Target, an actinomycete polyketide cyclase/dehydrase: MWTTNYTQTTTAAPSAVWGALERLHSGTPLGPNSDAFELHGPFAVGTTLTITPQGQEPMQSTIVSLVADTTYADRTVFGDLELTFRHDLAPSADGGTTVTHTLIIDGPGSDDIGPELGPQISGDFPVAMAELLSAAEQSSE

Starting binder, a nanobody (VHH): QVQLQESGGGLVQAGGSLRLSCAASGNTFNPFLMGWYRQAPGKEREFVAAIIGGGITYYADSVKGRFTISRDNAKNTVYLQMNSLKPEDTAVYYCASNSELYWGQGTQVTVSS

Structure prediction before any mutation:
């Protein structure tokens, strides 16, 4: 298993950040750099979705964790590898939120391939985080 | 629309070699992941090899050391060099991209004993 994460804080409440996460994964872009999402059912564990990263062909994923205002994760399978994208929201002082984006690469040989593959996949985490927090802060107005 | 077309399959004796090709048609095809899968009669489709991002390769244990995946970005083509072939490698080989959303029609590889 190989993993990496990226963390930022916002003045927006957890419910505002959650609302932006749900809008994004339900198919509403948050900014010009958003991946395109197409949700194939309810916003719930077990629902599949199509993810189209900027400049790339679509890929298929499944929601594997969903606790309102707290955790969202989806998982893409390729060969014997699993790529899990997890978003964790924790309340912070003054009513804001600490938001963590995590990539987990798991499966046979993931310890060997992860250090090279992982940074290529997680490289957009800062841009994705900035758009998420901007959208959450705008909806708090 | 993007289409994947496999070629290079055929009949070969055990210990022999084949090179499979997967050509992508489409003006803007740029997959992050390209891979090969195979399906023998009566079996589930199984992963063989992948090339990821700028050239990271990943192989199923059953083919490590015998098969080599490579990519020619200028031609939008992925190759599978198959050496030291065994009867157990007999299958229809499929090219796939980006989490198995796009599949080719398959090419038959038959390894005689």
């Amino acid at each position: 298993m190989w993993t990496t994460n990226y963390t930022q804080t916002t003045t927006a409440a957890p419910s505002a950040v959650w609302g932006a996460l749900e809008r994004l994964h339900s198919g509403t872009p948050l900014g010009p750099n958003s991946d395109a999402f197409e949700l194939h059912g309810p916003f719930a564990v077990g629902t599949t979705l199509t993810i189209t990263p900027q400049g790339q062909e679509p890929m298929q994923s499944t929601i594997v964790s969903l606790v309102a205002d707290t955790t969202y994760a989806d998982r893409t399978v390729f060969g014997d590898l699993e790529l899990t994208f997890r978003h964790d929201l924790a309340p912070s002082a003054d009513g804001g939120t600490t938001v963590t984006h995590t990539l987990i690469i798991d499966g046979p040989g993931s310890d060997d391939i992860g250090p090279e593959l992982g940074p290529q996949i997680s490289g957009d985490f800062p841009v994705a985080m900035a758009e998420l927090l901007s959208a959450a802060e705008q909806s708090s107005e | 629309q993007v289409q994947l077309q496999e070629s290079g399959g055929g009949l070969v004796q055990a210990g022999g070699s084949l090179r499979l090709s997967c050509a992508a048609s489409g003006n803007t095809f740029n997959p992050f992941l390209m891979g090969w899968y195979r399906q023998a009669p009566g079996k589930e489709r199984e992963f063989v090899a992948a090339i990821i991002g700028g050239g990271i390769t990943y192989y199923a244990d059953s083919v490590k050391g015998r098969f080599t995946i490579s990519r020619d970005n200028a031609k939008n083509t992925v190759y599978l060099q198959m050496n030291s072939l065994k009867p157990e490698d007999t299958a229809v080989y499929y090219c796939a991209s980006n989490s198995e959303l796009y599949w080719g029609q398959g090419t038959q590889v038959t390894v005689s004993s």

The target site has a loop and strand running from Gly55 to Gln60, a second stretch from Thr76 to Leu81, and a helical face bearing Ile113, Glu116, Leu117, Gln120 and Ile121. The nanobody starts with CDR1 and CDR3 around the first, framework residues against the second, and CDR2 on the helix. Numbering is sequential along each chain and follows no antibody scheme.

All structures here are modelled, and every effect on binding is a prediction drawn from how the modelled interface scores, with nothing measured.

## Round 1: G53S + Y58F

In the binder's CDR2, Gly53 grazes target Gln120, while Tyr58 packs on target Leu81 and Ile113 and hydrogen-bonds to the Pro108 backbone. The pair scores about level with the start, which remains the working design.

The pose shifts, bringing Phe58 onto target Glu116 and Leu117 and Ser53 near Gln56. Binder Arg45 gains a salt bridge to target Asp80, but binder Tyr37 loses its hydrogen bond to Gly79. Gains and losses seem to cancel.

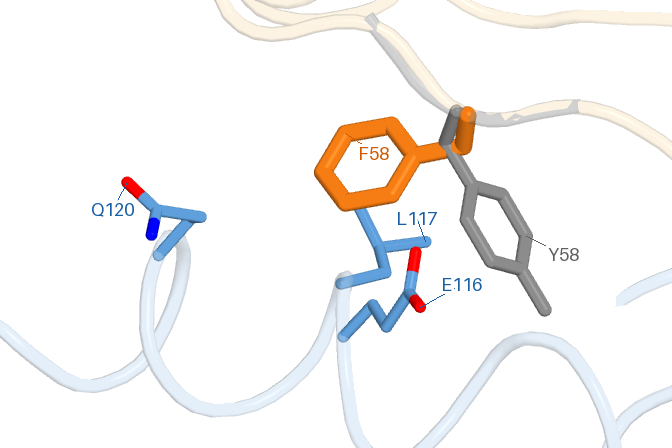
Y58F with target Glu116, Leu117 and Gln120, the old binder laid onto the new pose; old side chains are gray, new ones orange and target residues blue. The close-ups each come from a single predicted structure, whose polar contacts are dashed; the description keeps to bonds found in a majority of the models.

## Round 2: T28K + I56T + N98Y

Binder Thr28 (CDR1) brushes target Glu57, and Ile56 (CDR2) rests on the helix at Ile113, Glu116 and Leu117. Binder Asn98 (CDR3) hydrogen-bonds to the target's Glu57 backbone and packs on Glu57 and Met59. By the score, the variant is far inferior.

The model cannot place it reliably. Tyrosine may be too bulky at 98, and threonine offers the helix less nonpolar surface, but the effects cannot be separated.

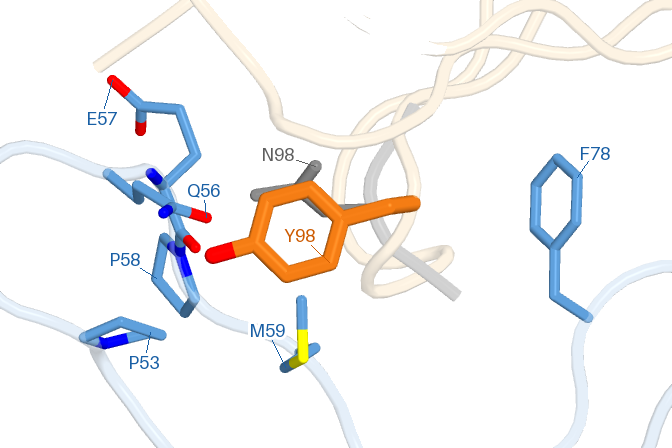
N98Y laid onto the earlier pose, with target Gln56 to Met59 and Phe78.

## Round 3: G54S + Y58F

Binder Gly54 in CDR2 lies just within reach of target Gln120, and Tyr58 has its contacts with Leu81, Ile113 and Pro108. The score is essentially unchanged, so the working design stays.

Ser54 finds no lasting partner, and Phe58 moves onto target Glu116, Leu117 and Gln120. The same trade of framework contacts appears as in round 1, suggesting that the tyrosine hydroxyl helps set the pose.

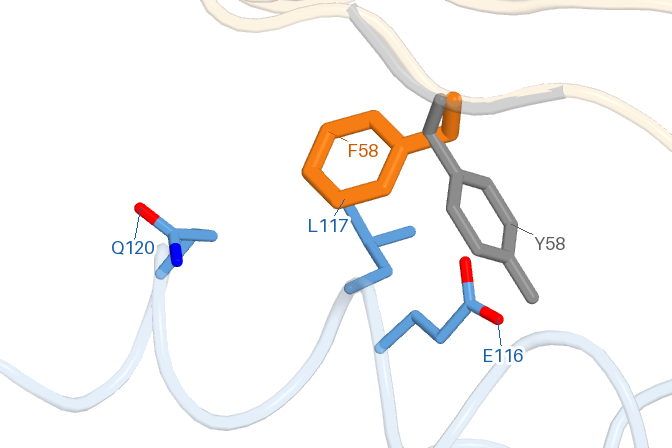
Y58F with target Glu116, Leu117 and Gln120, the old binder laid onto the new pose.

## Round 4: F32Y + N98Y

Binder Phe32 in CDR1 spans target Gln56, Leu117 and Ile121, and Asn98 holds the Glu57 backbone. This combination is far inferior by the score.

No dependable pose emerges. N98Y is shared with round 2, making it the natural suspect, though a hydroxyl at 32 could also sit poorly among nonpolar side chains.

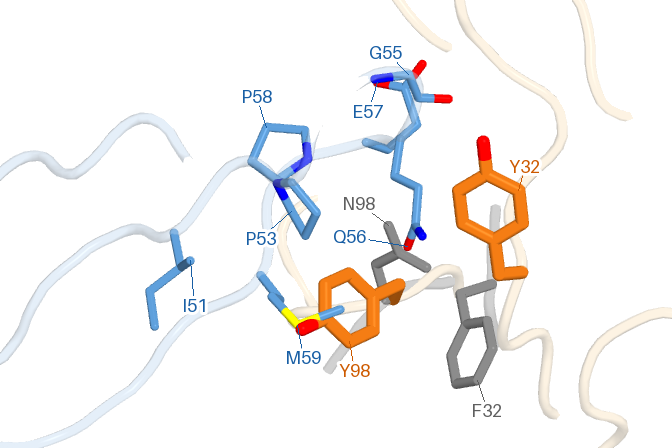
N98Y + F32Y laid onto the earlier pose, with target Gly55 to Met59.

## Round 5: L33M + G54L

Binder Leu33 in CDR1 packs on target Phe78, and Gly54 only skims Gln120. The score rates the pair superior, and it becomes the working design.

Leu54 packs on target Gln120 and hydrogen-bonds to it through its own backbone, while Met33 only grazes Gly79. Binder Ser99 gains a hydrogen bond to the target's Gln60 backbone, and Asn98 stops packing on Glu57. Leucine plausibly covers the glutamine's methylene groups as glycine cannot, although neither edit is tested alone.

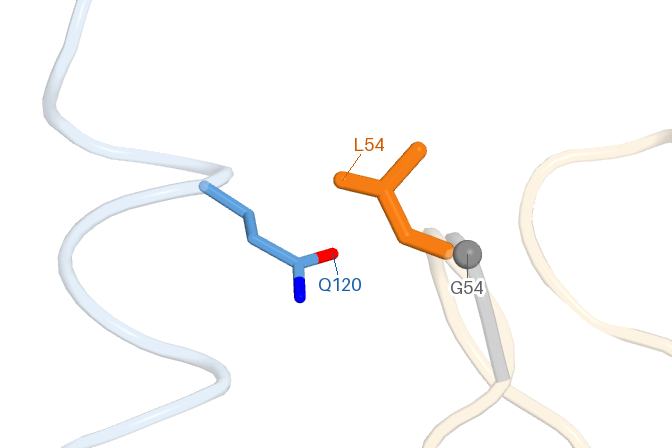
G54L beside target Gln120.

## Round 6: I56V + Y58H

Binder Ile56 lies on target Ile113, Glu116 and Leu117. Binder Tyr58 packs on Leu81, Pro108 and Ile113 and bonds to the Pro108 backbone. The result is superior by the score, and both edits are carried forward.

Val56 keeps the same helix partners with one carbon fewer. His58 still packs on target Leu81 and Ile113 and now hydrogen-bonds to Asp80. A ring that can also donate a hydrogen bond likely suits this border between nonpolar and acidic surface, though valine may contribute too.

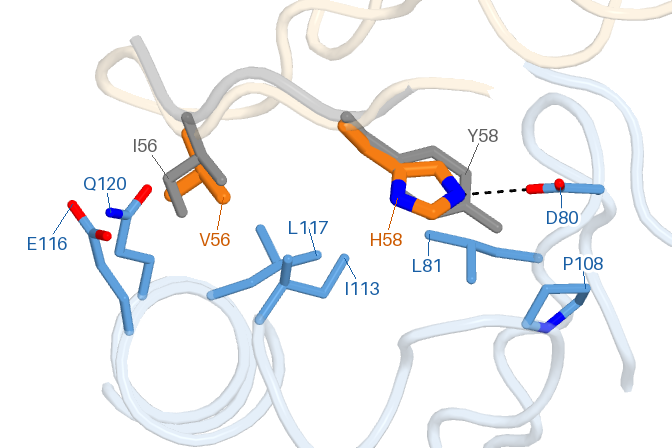
Y58H + I56V with target Asp80, Leu81, Pro108, Ile113, Glu116 and Leu117.

## Round 7: F29G + N30R

In CDR1, binder Phe29 packs on target Glu57. Binder Asn30 packs on Gln56 and hydrogen-bonds to the backbones of Gly55 and Glu57. The variant ties with the working design, roughly, and is set aside.

Gly29 makes only light contact, while Arg30 pairs backbone to backbone with target Gly55 and Glu57. Main-chain bonding may be what counts here, which would explain why the phenyl ring is not missed.

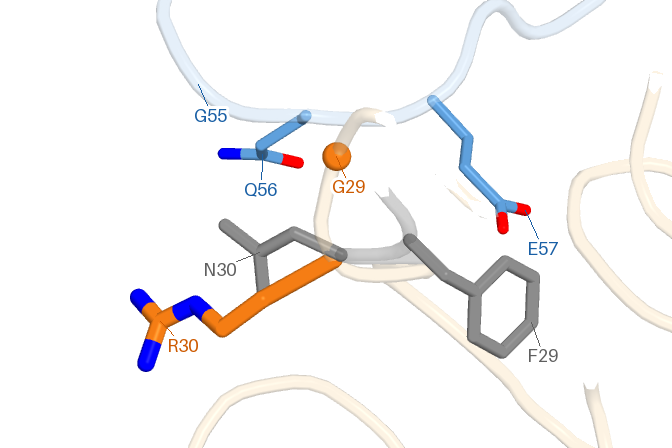
N30R + F29G beside target Gly55, Gln56 and Glu57.

## Round 8: F29G + N30R + E100S

Binder Phe29 and Asn30, on the target's Gly55–Glu57 loop, change together with CDR3's Glu100, which has no regular target contact. The score is comparable, and nothing is kept.

The Gly29 backbone and binder Thr28 hydrogen-bond to target Glu57, Pro31 packs on it, and Arg30 pairs with the loop as before. Binder Leu101 leaves target Met59. Ser100 has no steady partner, and comparison with round 7 suggests it matters little here.

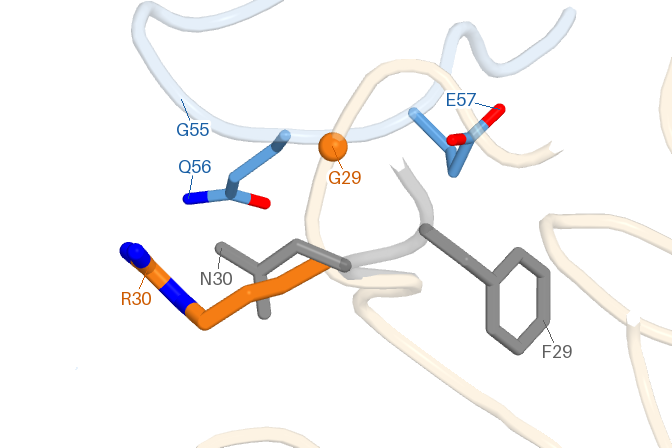
N30R + F29G with the target loop residues Gly55, Gln56 and Glu57.

## Round 9: N30R + H58N

Binder Asn30 grips the target's Gly55–Glu57 loop, and His58 contacts Asp80, Leu81 and Ile113. Scoring puts this variant far below the working design.

Arg30, now beside Phe29, has no stable contact. Asn58 keeps only target Ile113, perhaps because a small amide cannot span what the ring did. Two parts of the interface lose contacts at once, so either edit could be responsible.

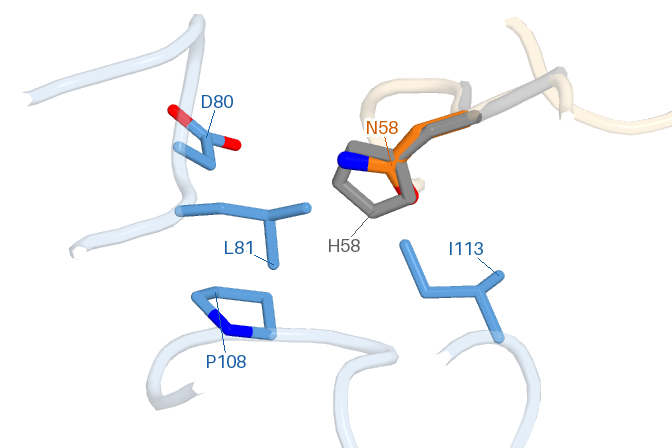
H58N with target Asp80, Leu81, Pro108 and Ile113.

## Round 10: N98H + S99A

Binder Asn98 hydrogen-bonds to the backbones of target Glu57 and Pro58 and packs on Pro58 and Met59. Binder Ser99 bonds to the Gln60 backbone and packs on Phe78. The pair is inferior by the score.

His98 merely brushes target Met59, Ala99 packs on it, and binder Phe32 loses touch with it. Both positions give up their hydrogen bonds to the target backbone, the likely cost.

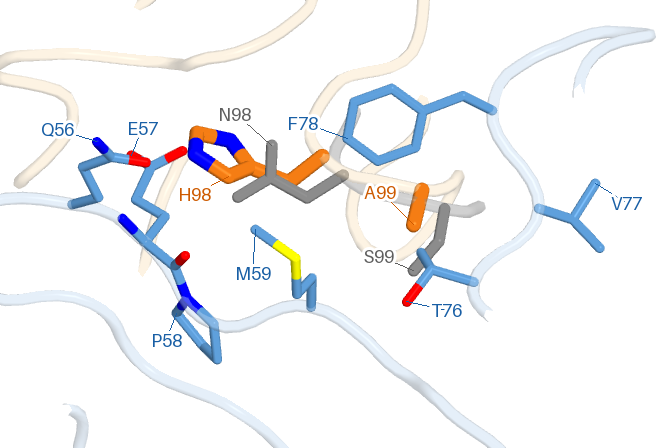
N98H + S99A with target Gln56 to Met59 and Thr76 to Phe78.

## Round 11: N30V + H58M + L101I

Binder Asn30 bonds to the target's Gly55–Glu57 loop, His58 bonds to Asp80, and CDR3's Leu101 covers Pro58, Met59 and Gln60. A far inferior score follows.

The nanobody docks differently, with Val30 on target Glu57, Met58 on the helix and Ile101 on Val77. Replacing two polar side chains with nonpolar ones probably removes bonds that orient the binder.

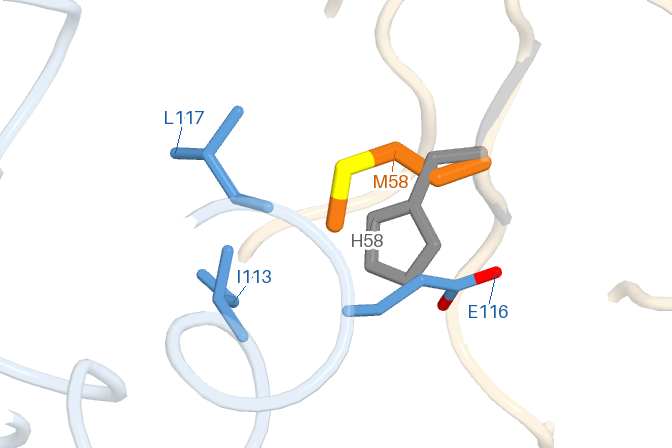
H58M with target Ile113, Glu116 and Leu117, the old binder laid onto the new pose.

## Round 12: F29M + P31E + S99R

Binder Phe29 packs on target Glu57, Pro31 grazes it, and Ser99 contacts Gln60 and Phe78. The score marks the trio as far inferior.

Met29 hardly reaches target Glu57, and Glu31 puts a negative charge right beside it. Arg99 keeps the Gln60 backbone bond and packs more widely, over Gln60 and Thr76 to Phe78. Repulsion between the glutamates is a plausible cause, though it is not isolated.

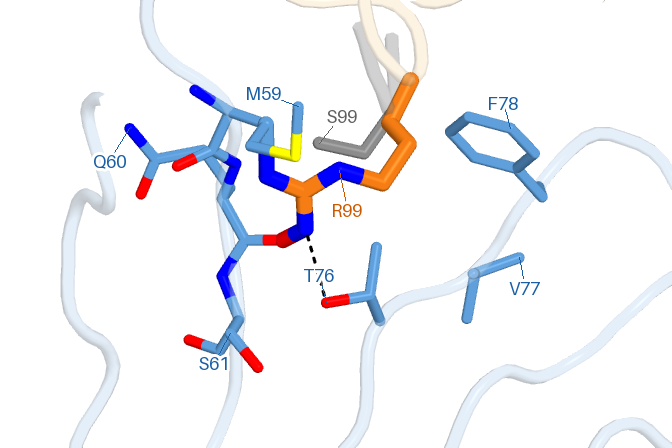
S99R with target Met59 to Ser61 and Thr76 to Phe78.

## Round 13: F29G + P31I + E100S

Binder Phe29 rests on target Glu57, Pro31 lightly touches it, and Glu100 has no steady partner. This set is superior by the score and becomes the working design.

Target Glu57 now hydrogen-bonds to the Gly29 backbone and to binder Thr28's backbone and side chain, with Asn27 packing alongside. Ile31 only grazes it, and Ser100 stays free. Binder Asn30 loses a bond to Gly55, and Leu101 leaves Met59.

Glycine and the loss of proline may let CDR1 wrap around the carboxylate. Round 8 differs at both 30 and 31, so P31I cannot take sole credit.

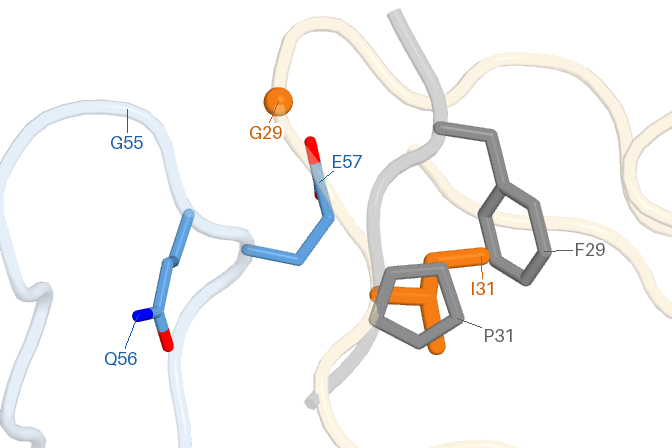
F29G + P31I with target Gly55, Gln56 and Glu57, the old binder laid onto the new pose.

## Round 14: G53R + L101F

Binder Gly53 skims target Gln120, and Leu101 packs on Pro58. Against the working design, the variant is far inferior by the score.

The Arg53 backbone bonds to target Gln120, and Phe101 stays on Pro58. Binder Asn30 and Ile52 gain packing, but Asn27 and Thr28 let go of target Glu57. That loss probably matters more, although the contacts do not show which edit causes it.

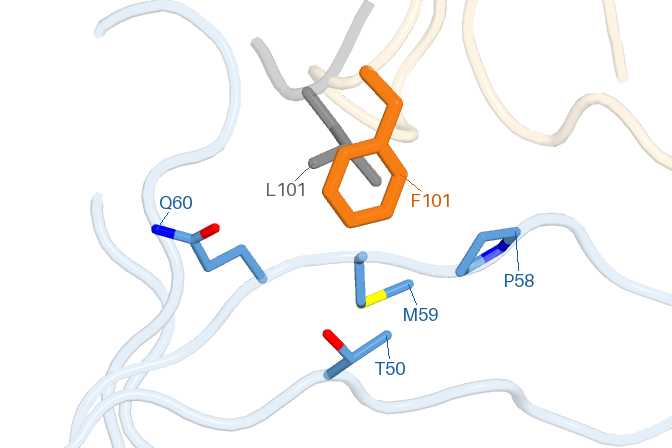
L101F with target Thr50, Pro58, Met59 and Gln60.

## Round 15: I52M + L54S + L101N

Binder Ile52 in CDR2 packs on target Leu117, Leu54 holds Gln120, and Leu101 lies on Pro58. The outcome is a far inferior score.

The model settles on no trustworthy pose. Two leucines become polar while a branched side chain becomes flexible, so lost nonpolar packing is a reasonable guess.

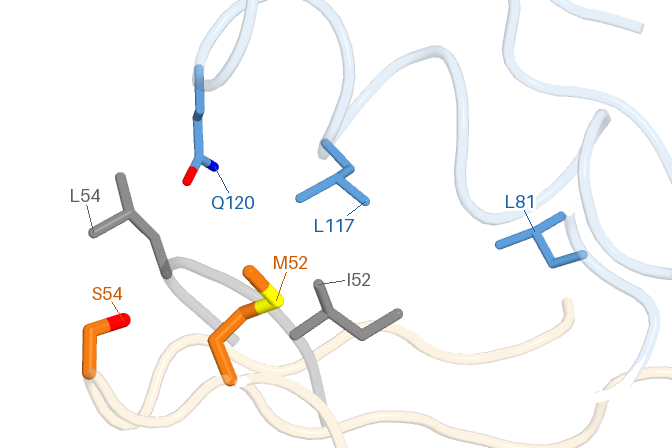
I52M + L54S laid onto the earlier pose, with target Leu81, Leu117 and Gln120.

## The resulting design

The best design is that of round 13, carrying F29G + P31I + L33M + G54L + I56V + Y58H + E100S. It is far superior to the start by the score, and its predicted interface is confident.

Final sequence: QVQLQESGGGLVQAGGSLRLSCAASGNTGNIFMMGWYRQAPGKEREFVAAIIGLGVTHYADSVKGRFTISRDNAKNTVYLQMNSLKPEDTAVYYCASNSSLYWGQGTQVTVSS

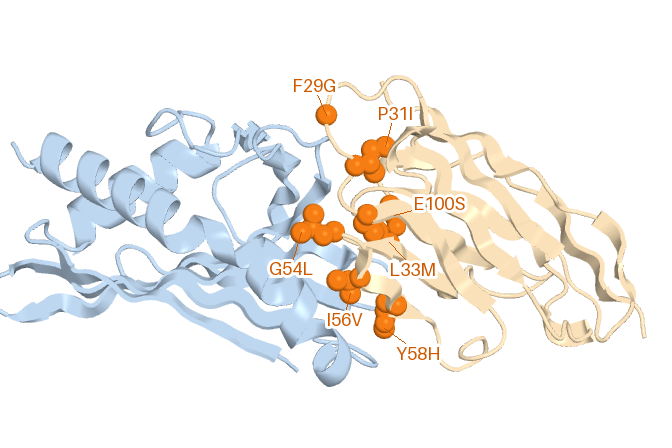
The final complex, with the target pale blue, the binder pale orange and side chains that differ from the start as orange spheres.

## What this target wants

Along target Gly55 to Gln60, the predictions favor hydrogen bonds. Binder Thr28, Gly29 and Asn30 supply them largely through the main chain, while the small polar Asn98 and Ser99 reach the target backbone and Leu101 covers Pro58.

On the helix they favor nonpolar side chains: binder Phe32, Ile52, Leu54 and Val56. Around target Phe78 to Leu81, binder Met33, Tyr37 and Phe47 provide packing, and position 58 does best with a hydrogen-bonding ring, histidine, beside Asp80.

The predictions argue against rings at binder position 98, an acid near target Glu57, asparagine or methionine at 58, and swapping the interface leucines for polar residues. Every edit comes in a combination, so these preferences remain inferences.